Binding an Immunity Protein 63 Domain

How does a small protein cover a nonpolar patch while satisfying the charged groups at its rim? The target, an Immunity protein 63 domain-containing protein from Enterobacterales, poses this problem with hydrophobic helices bordered by lysines and a stretch of strand.

Target sequence: MATPYLEIHGKEYHFIVNERGTEIARKVTLSDDEILYWFVECGVVGLATKYAAMNSSPEKEFRDVYFRKQYSLMLSIKPEWATRKHKEFTEILSA

Starting minibinder: HMTVKEILNAFNKELDRLYEAKKGSKNGKLYLDIVKDFKEQGRAIAAVPKGASPEGERMWEEILSIAMSEWLRAFREDLND

In silico complex, binder last:
Amino acid sequence: MATPYLEIHGKEYHFIVNERGTEIARKVTLSDDEILYWFVECGVVGLATKYAAMNSSPEKEFRDVYFRKQYSLMLSIKPEWATRKHKEFTEILSA
Amino acid sequence: HMTVKEILNAFNKELDRLYEAKKGSKNGKLYLDIVKDFKEQGRAIAAVPKGASPEGERMWEEILSIAMSEWLRAFREDLND
Repeated sequence: MATPYLEIHGKEYHFIVNERGTEIARKVTLSDDEILYWFVECGVVGLATKYAAMNSSPEKEFRDVYFRKQYSLMLSIKPEWATRKHKEFTEILSA
Repeated sequence: HMTVKEILNAFNKELDRLYEAKKGSKNGKLYLDIVKDFKEQGRAIAAVPKGASPEGERMWEEILSIAMSEWLRAFREDLND
């Protein structure tokens, strides 16, 4: 189970993902907005995943339901984060 | 000014309140699963060591408070869907 948490080193925010006692990822930023986005995104992704599992079908693919729900949730929180989420997903689809 | 423990307790209490309002609904089991996941994530974050400086602890409390508030807001929006 991957668990994200925060360490603060001077002025740096460290977003750390730990899995079963092992650090598997570390992202560093000076930005209050960036660290908040990363933590809020964890909750949004969790909600969207469960929502898509319940609401996908042959006519509505899981990935599309998942993205639309994430975008909708982010839009209700902060429009700039919704725009960012849209750009991130667009890049994934064009890869 | 709230401590990490106080922030977590308030978060857990509000999750329970929101679930109770919706537990008999179509997606009641889904909402229970979400509440369990959020509580576990919150507990894990609250238990992990963090920066030692007084400034670092205050920043952590502020960030945690805002993040948990936004998780609750997202959960509330999902419940209304």

Every structure and effect described here comes from computational prediction, and none from measurement. Each design is compared with the parent sequence, the best one so far, and substitutions are always in the binder.

Leucine in place of Phe38: a worse predicted binder. In the parent, this ring on helix 2 lies against target Gly43 and Leu47. A glycine leaves room for a bulky neighbour, so the starting interface may depend on that filling, but the variant has no reliable pose to check.

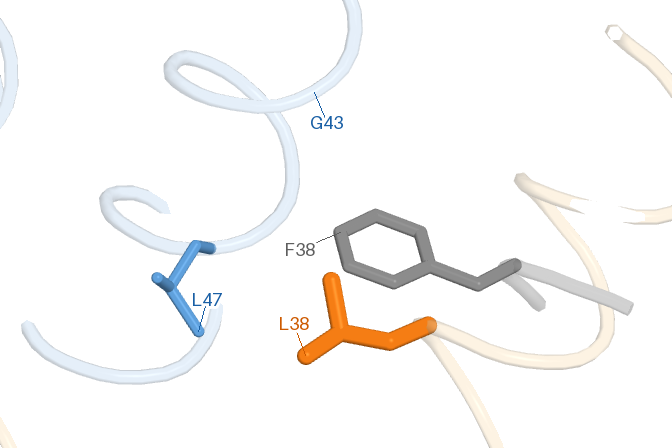
Leucine in place of Phe38 near target Gly43 and Leu47, with the old side chain gray, the new orange and the target blue. Here and below, any dashes link polar atoms that lie close in one sampled model; the description keeps to bonds found in a majority of the models.

Introduced into the parent sequence, alanine in place of Asp33, threonine in place of Val48 and proline in place of Arg73 produce a predicted loss in binding. Arg73 normally hydrogen-bonds to the backbone of target Ser76 and Ile77. Proline cannot do this and may distort helix 3, although the pose is uncertain and the three changes are inseparable.

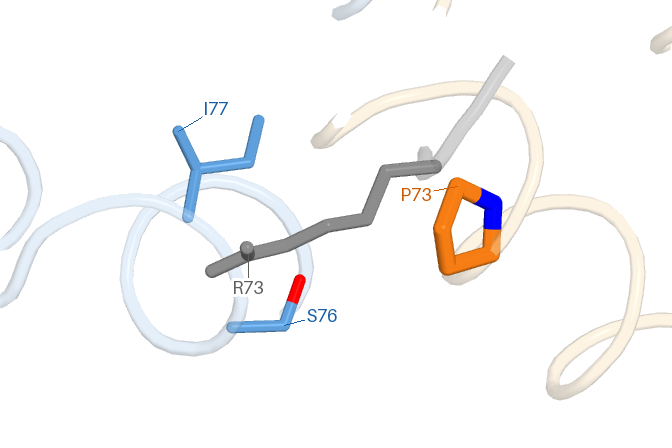
Proline in place of Arg73, laid onto the parent's pose, near target Ser76 and Ile77.

What leucine in place of Ile63 does to modelled binding is reduce it. The isoleucine, on helix 3, rests against target Tyr13. Leucine is the same size, so branching may matter, though the variant cannot be placed with confidence.

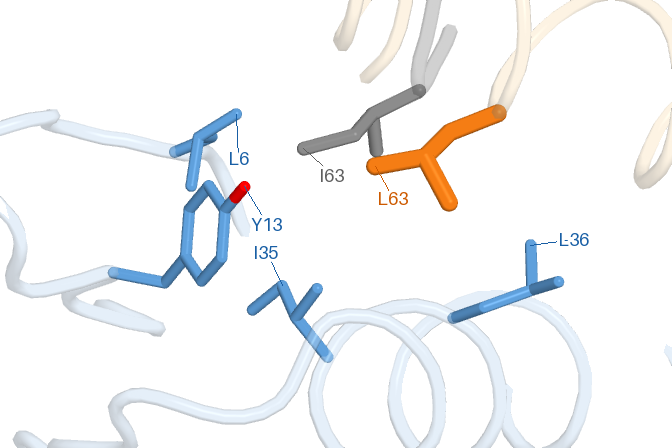
Leucine in place of Ile63 among target Leu6, Tyr13, Ile35 and Leu36.

Leucine in place of Ile45, isoleucine in place of Asp78 and glutamate in place of Asp81: a far better predicted binder. Leu45 reaches target Phe39. Position 78 trades a salt bridge with target Lys69 for packing against Leu47 and Leu73, while the longer Glu81 keeps its own bridge to that lysine and hydrogen-bonds to target Tyr51. Together they plausibly bury more nonpolar surface while keeping the charge paired. This becomes the parent sequence.

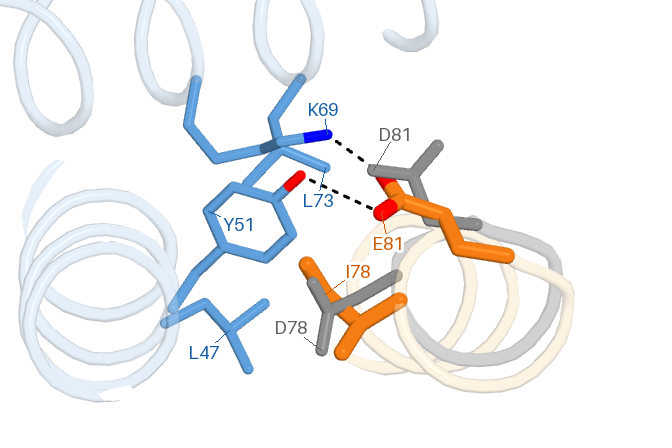
Isoleucine in place of Asp78 and glutamate in place of Asp81, with target Leu47, Tyr51, Lys69 and Leu73.

Introduced into this parent, tyrosine in place of Ile34 produces a large loss in computed binding. The tyrosine retains helix 2's contacts with target Leu47 and Lys50 and adds hydrogen bonds to the target backbone at Leu47 and Tyr51. These contacts do not explain the loss; the ring may simply be too bulky.

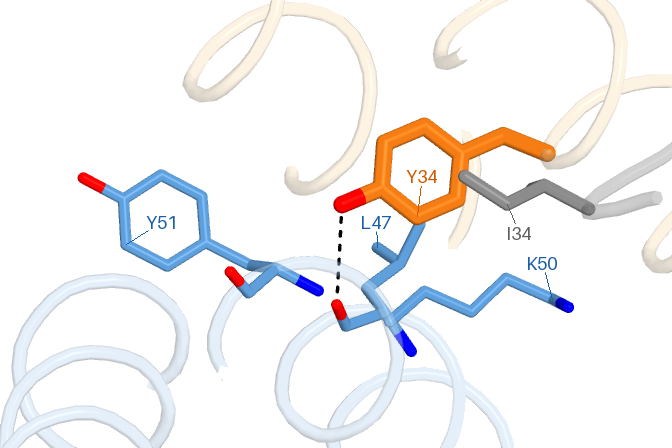
Tyrosine in place of Ile34 beside target Leu47, Lys50 and Tyr51.

What serine in place of Asp33 does to predicted binding is improve it. The aspartate merely leans on target Lys50, whereas serine also hydrogen-bonds to it, suggesting that a well-placed hydroxyl is worth more here than a nearby charge. Ser33 is carried forward.

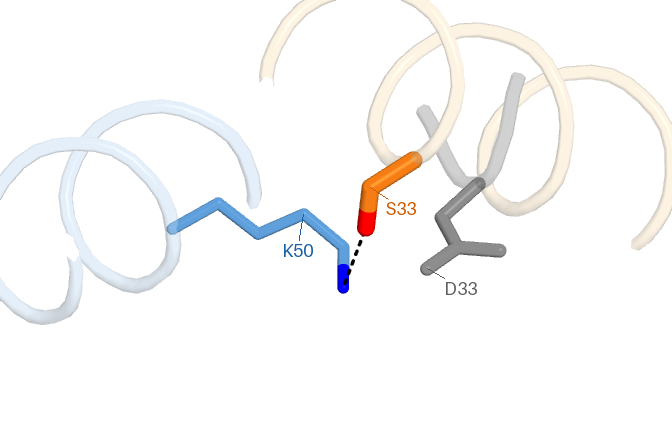
Serine in place of Asp33 beside target Lys50.

Lysine in place of Glu62: essentially no change in predicted binding. Neither side chain makes lasting contact with the target from this helix 3 position, which probably explains why reversing the charge matters so little. The parent stays.

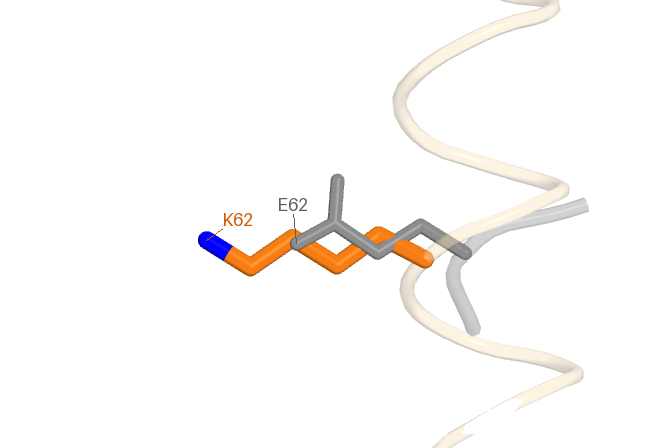
Lysine in place of Glu62, with no target residue close enough to draw.

Introduced together, tryptophan in place of Ile34, histidine in place of Leu45 and asparagine in place of Trp71 produce a large predicted loss in binding. Trp71 covers target Val40 and Gly43 and hydrogen-bonds to the backbone of Phe39 and Val40, a surface that asparagine only grazes. Trp34 shifts from target Leu47 toward Met54, and Ser33 loses its hold on target Lys50. His45 gains contacts, including target Phe39 and Cys42, apparently without compensating.

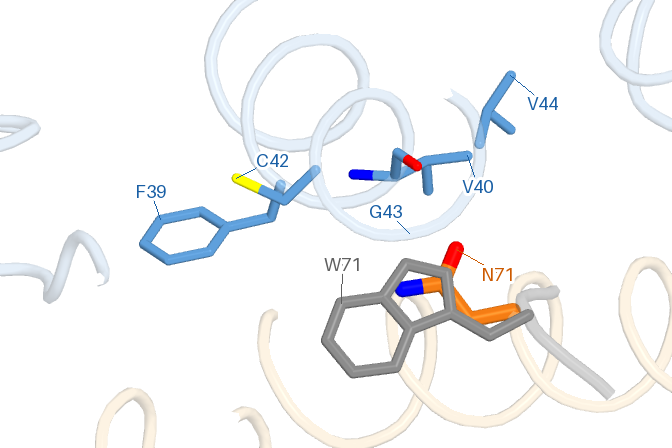
Asparagine in place of Trp71 near target Phe39, Val40 and Gly43.

What alanine in place of Glu70 does to modelled binding is essentially nothing. Both residues touch target Val40 and Ile77 from helix 3, and these nonpolar partners presumably have little use for a carboxylate. The parent is retained.

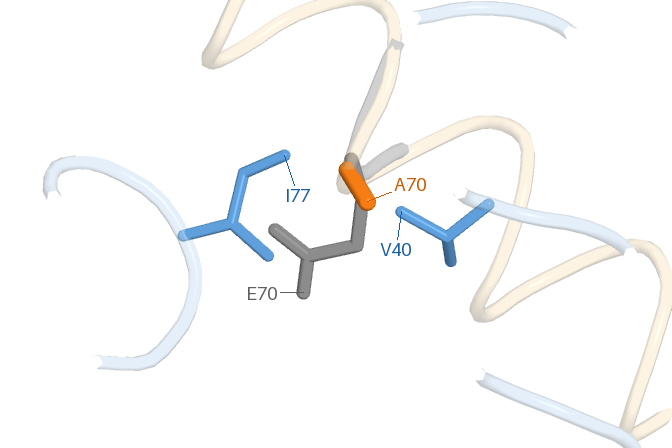
Alanine in place of Glu70 beside target Val40 and Ile77.

Asparagine in place of Phe38, arginine in place of binder Lys50, valine in place of Ile63 and tyrosine in place of Glu70: a far worse predicted binder. In this parent, Ile63 nestles among target Tyr13, Ile35, Leu36 and Phe39. Shortening it while making position 38 polar could weaken both nonpolar contacts, but no dependable pose emerges to show this.

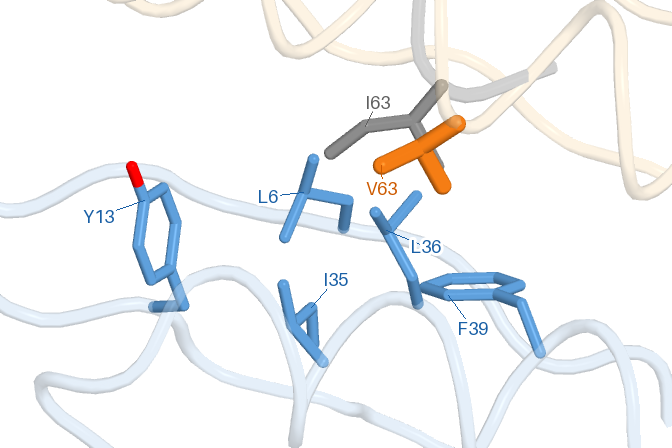
Valine in place of Ile63 among target Leu6, Tyr13, Ile35, Leu36 and Phe39.

Introduced into the parent sequence, isoleucine in place of Leu30, leucine in place of Phe38, lysine in place of Glu62 and alanine in place of Glu70 produce a gain in predicted binding. Ile30 keeps target Lys50 and Met54 but leaves Tyr51, and Leu38 only brushes target Gly43. Elsewhere, binder Asn27 reaches target Met54, and binder Asp37 and Glu40 reach target Met1. Leu38 was unfavorable alone in the starting sequence, and Lys62 and Ala70 were neutral, so context may matter as much as Ile30. All four pass into the new parent.

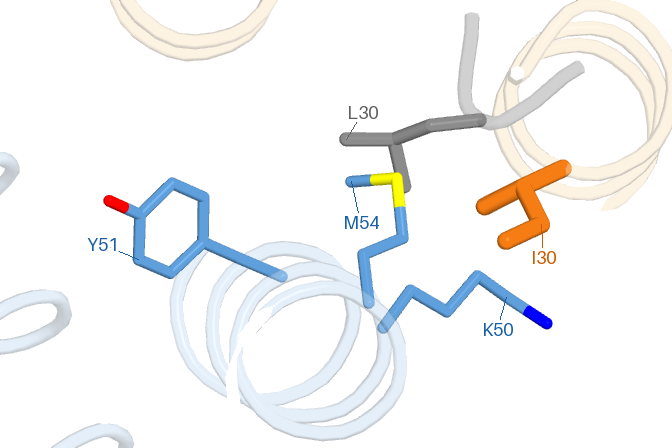
Isoleucine in place of Leu30 near target Lys50, Tyr51 and Met54.

What glutamate in place of Ile30, valine in place of Ile34, phenylalanine in place of Leu38 and asparagine in place of Gly51 do to computed binding is essentially nothing. Val34 preserves the contacts with target Leu47 and Lys50, and Glu30 still meets target Met54. Phe38 regains its packing while contacts with target Met1 disappear, perhaps an even trade. The parent stands.

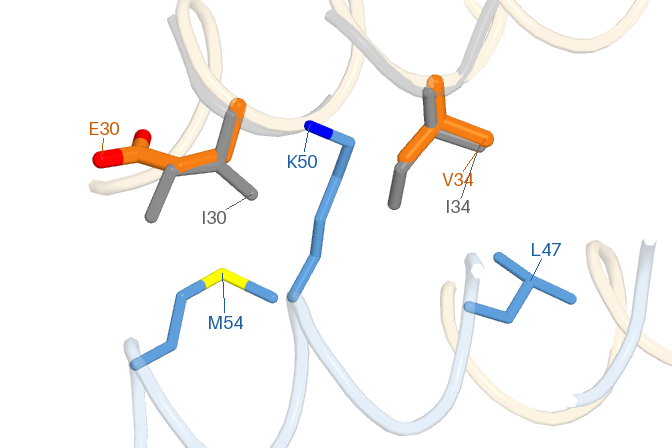
Valine in place of Ile34 and glutamate in place of Ile30, with target Leu47, Lys50 and Met54.

Valine in place of Tyr31: a worse predicted binder. The tyrosine on helix 2 lies against target Met54, and methionine generally pairs well with aromatic rings. Valine loses that contact, probably because it is too short.

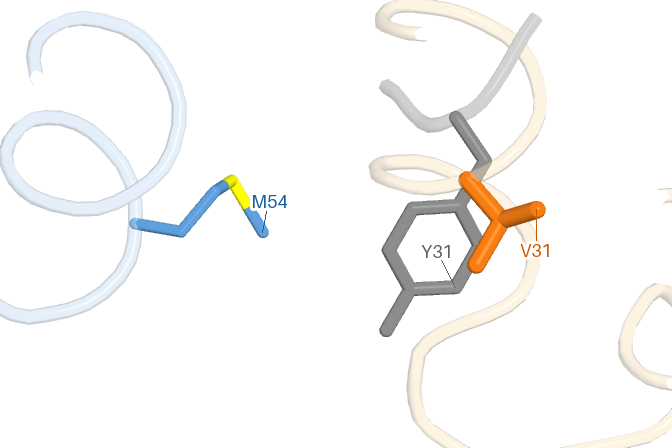
Valine in place of Tyr31 near target Met54.

Introduced together, serine in place of Ile30, tyrosine in place of Leu38, asparagine in place of binder Lys50 and arginine in place of Ala67 produce a large loss in expected binding. The binder sits differently. Ser30 leaves the interface, and loop position 50 loses its backbone pairing with target Ile8. Arg67 reaches target Val40 and the backbone of Phe39, and its bulk may contribute to the shift.

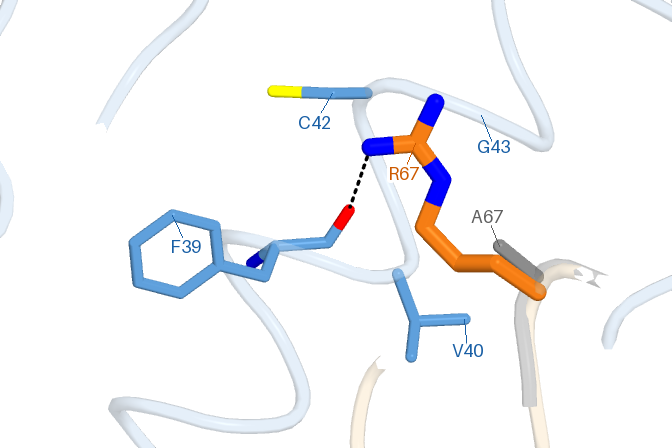
Arginine in place of Ala67, with the parent laid onto the new pose, near target Phe39, Val40, Cys42 and Gly43.

What tryptophan in place of Ile30, leucine in place of Glu40, valine in place of Trp60 and threonine in place of Arg73 do to predicted binding is very little. Trp30 adds target Ala53 to its contacts, Leu40 keeps target Met1, and position 60 moves from target Leu6 to Ile8. Thr73 still meets target Ser76 and Ile77. Packing seems rearranged more than improved, and the parent remains.

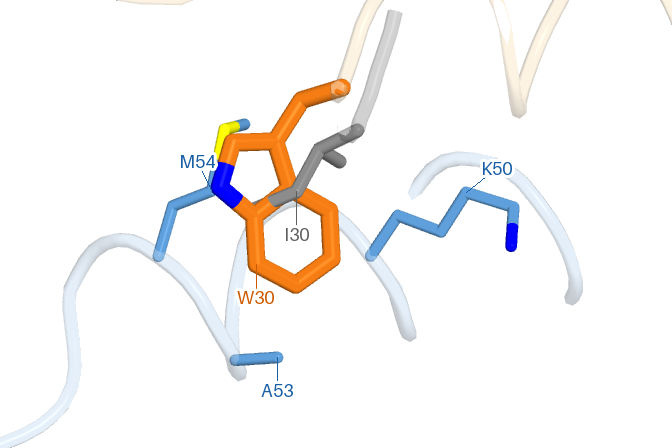
Tryptophan in place of Ile30 beside target Lys50, Ala53 and Met54.

Phenylalanine in place of both Asp37 and Ala70, with serine in place of Glu77: a far worse predicted binder. Both rings find additional packing, but position 37 gives up its salt bridge to target Lys50, and binder Ile30 and Ile34 lose that lysine too. Ser77 scarcely reaches target Leu73 and Ser76. The added nonpolar contact apparently fails to repay these losses.

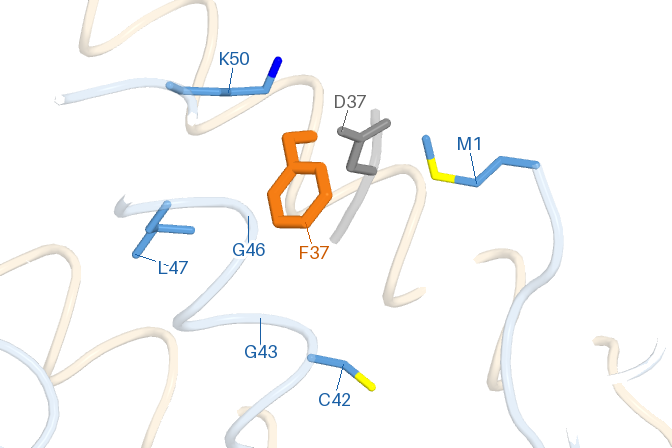
Phenylalanine in place of Asp37 near target Gly43, Gly46, Leu47 and Lys50.

The best design overall carries Ile30, Ser33, Leu38, Leu45, Lys62, Ala70, Ile78 and Glu81. It is predicted to bind far better than the start, with a confidently modelled interface.

Its sequence: HMTVKEILNAFNKELDRLYEAKKGSKNGKIYLSIVKDLKEQGRALAAVPKGASPEGERMWEKILSIAMSAWLRAFREILNE

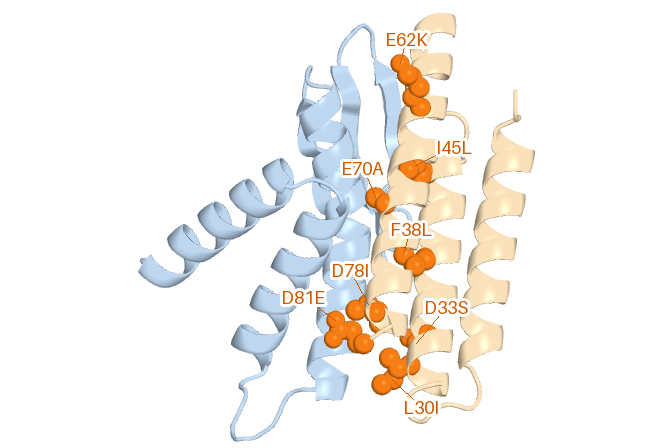
The whole final complex, with the target pale blue, the binder pale orange and side chains that differ from the start as orange spheres.

The predictions favor a closely fitted nonpolar centre: binder Ile34 and Ile78 on target Leu47, Leu45 on target Phe39, Ile63 against target Tyr13, Ile35 and Leu36, and Trp71 over target Phe39 and Gly43. At the rim they favor an aromatic Tyr31 on target Met54, a small polar Ser33 and acidic Asp37 at target Lys50, an acidic Glu81 at target Tyr51 and Lys69, and a loop whose backbone pairs with target Ile8. The evidence for binder positions 37, 45, 71, 78 and 81 and the loop comes only from combined substitutions.

Binder positions 30 and 62 appear more permissive, position 70 accepts alanine or glutamate, and the choice between leucine and phenylalanine at 38 seems to depend on context. The predictions disfavor large rings at 34, reshaping Ile63 and shortening Tyr31. Less directly, they also argue against proline in helix 3, bulk at 67 or 70, shrinking Trp71 and trading the Asp37 salt bridge for a nonpolar ring.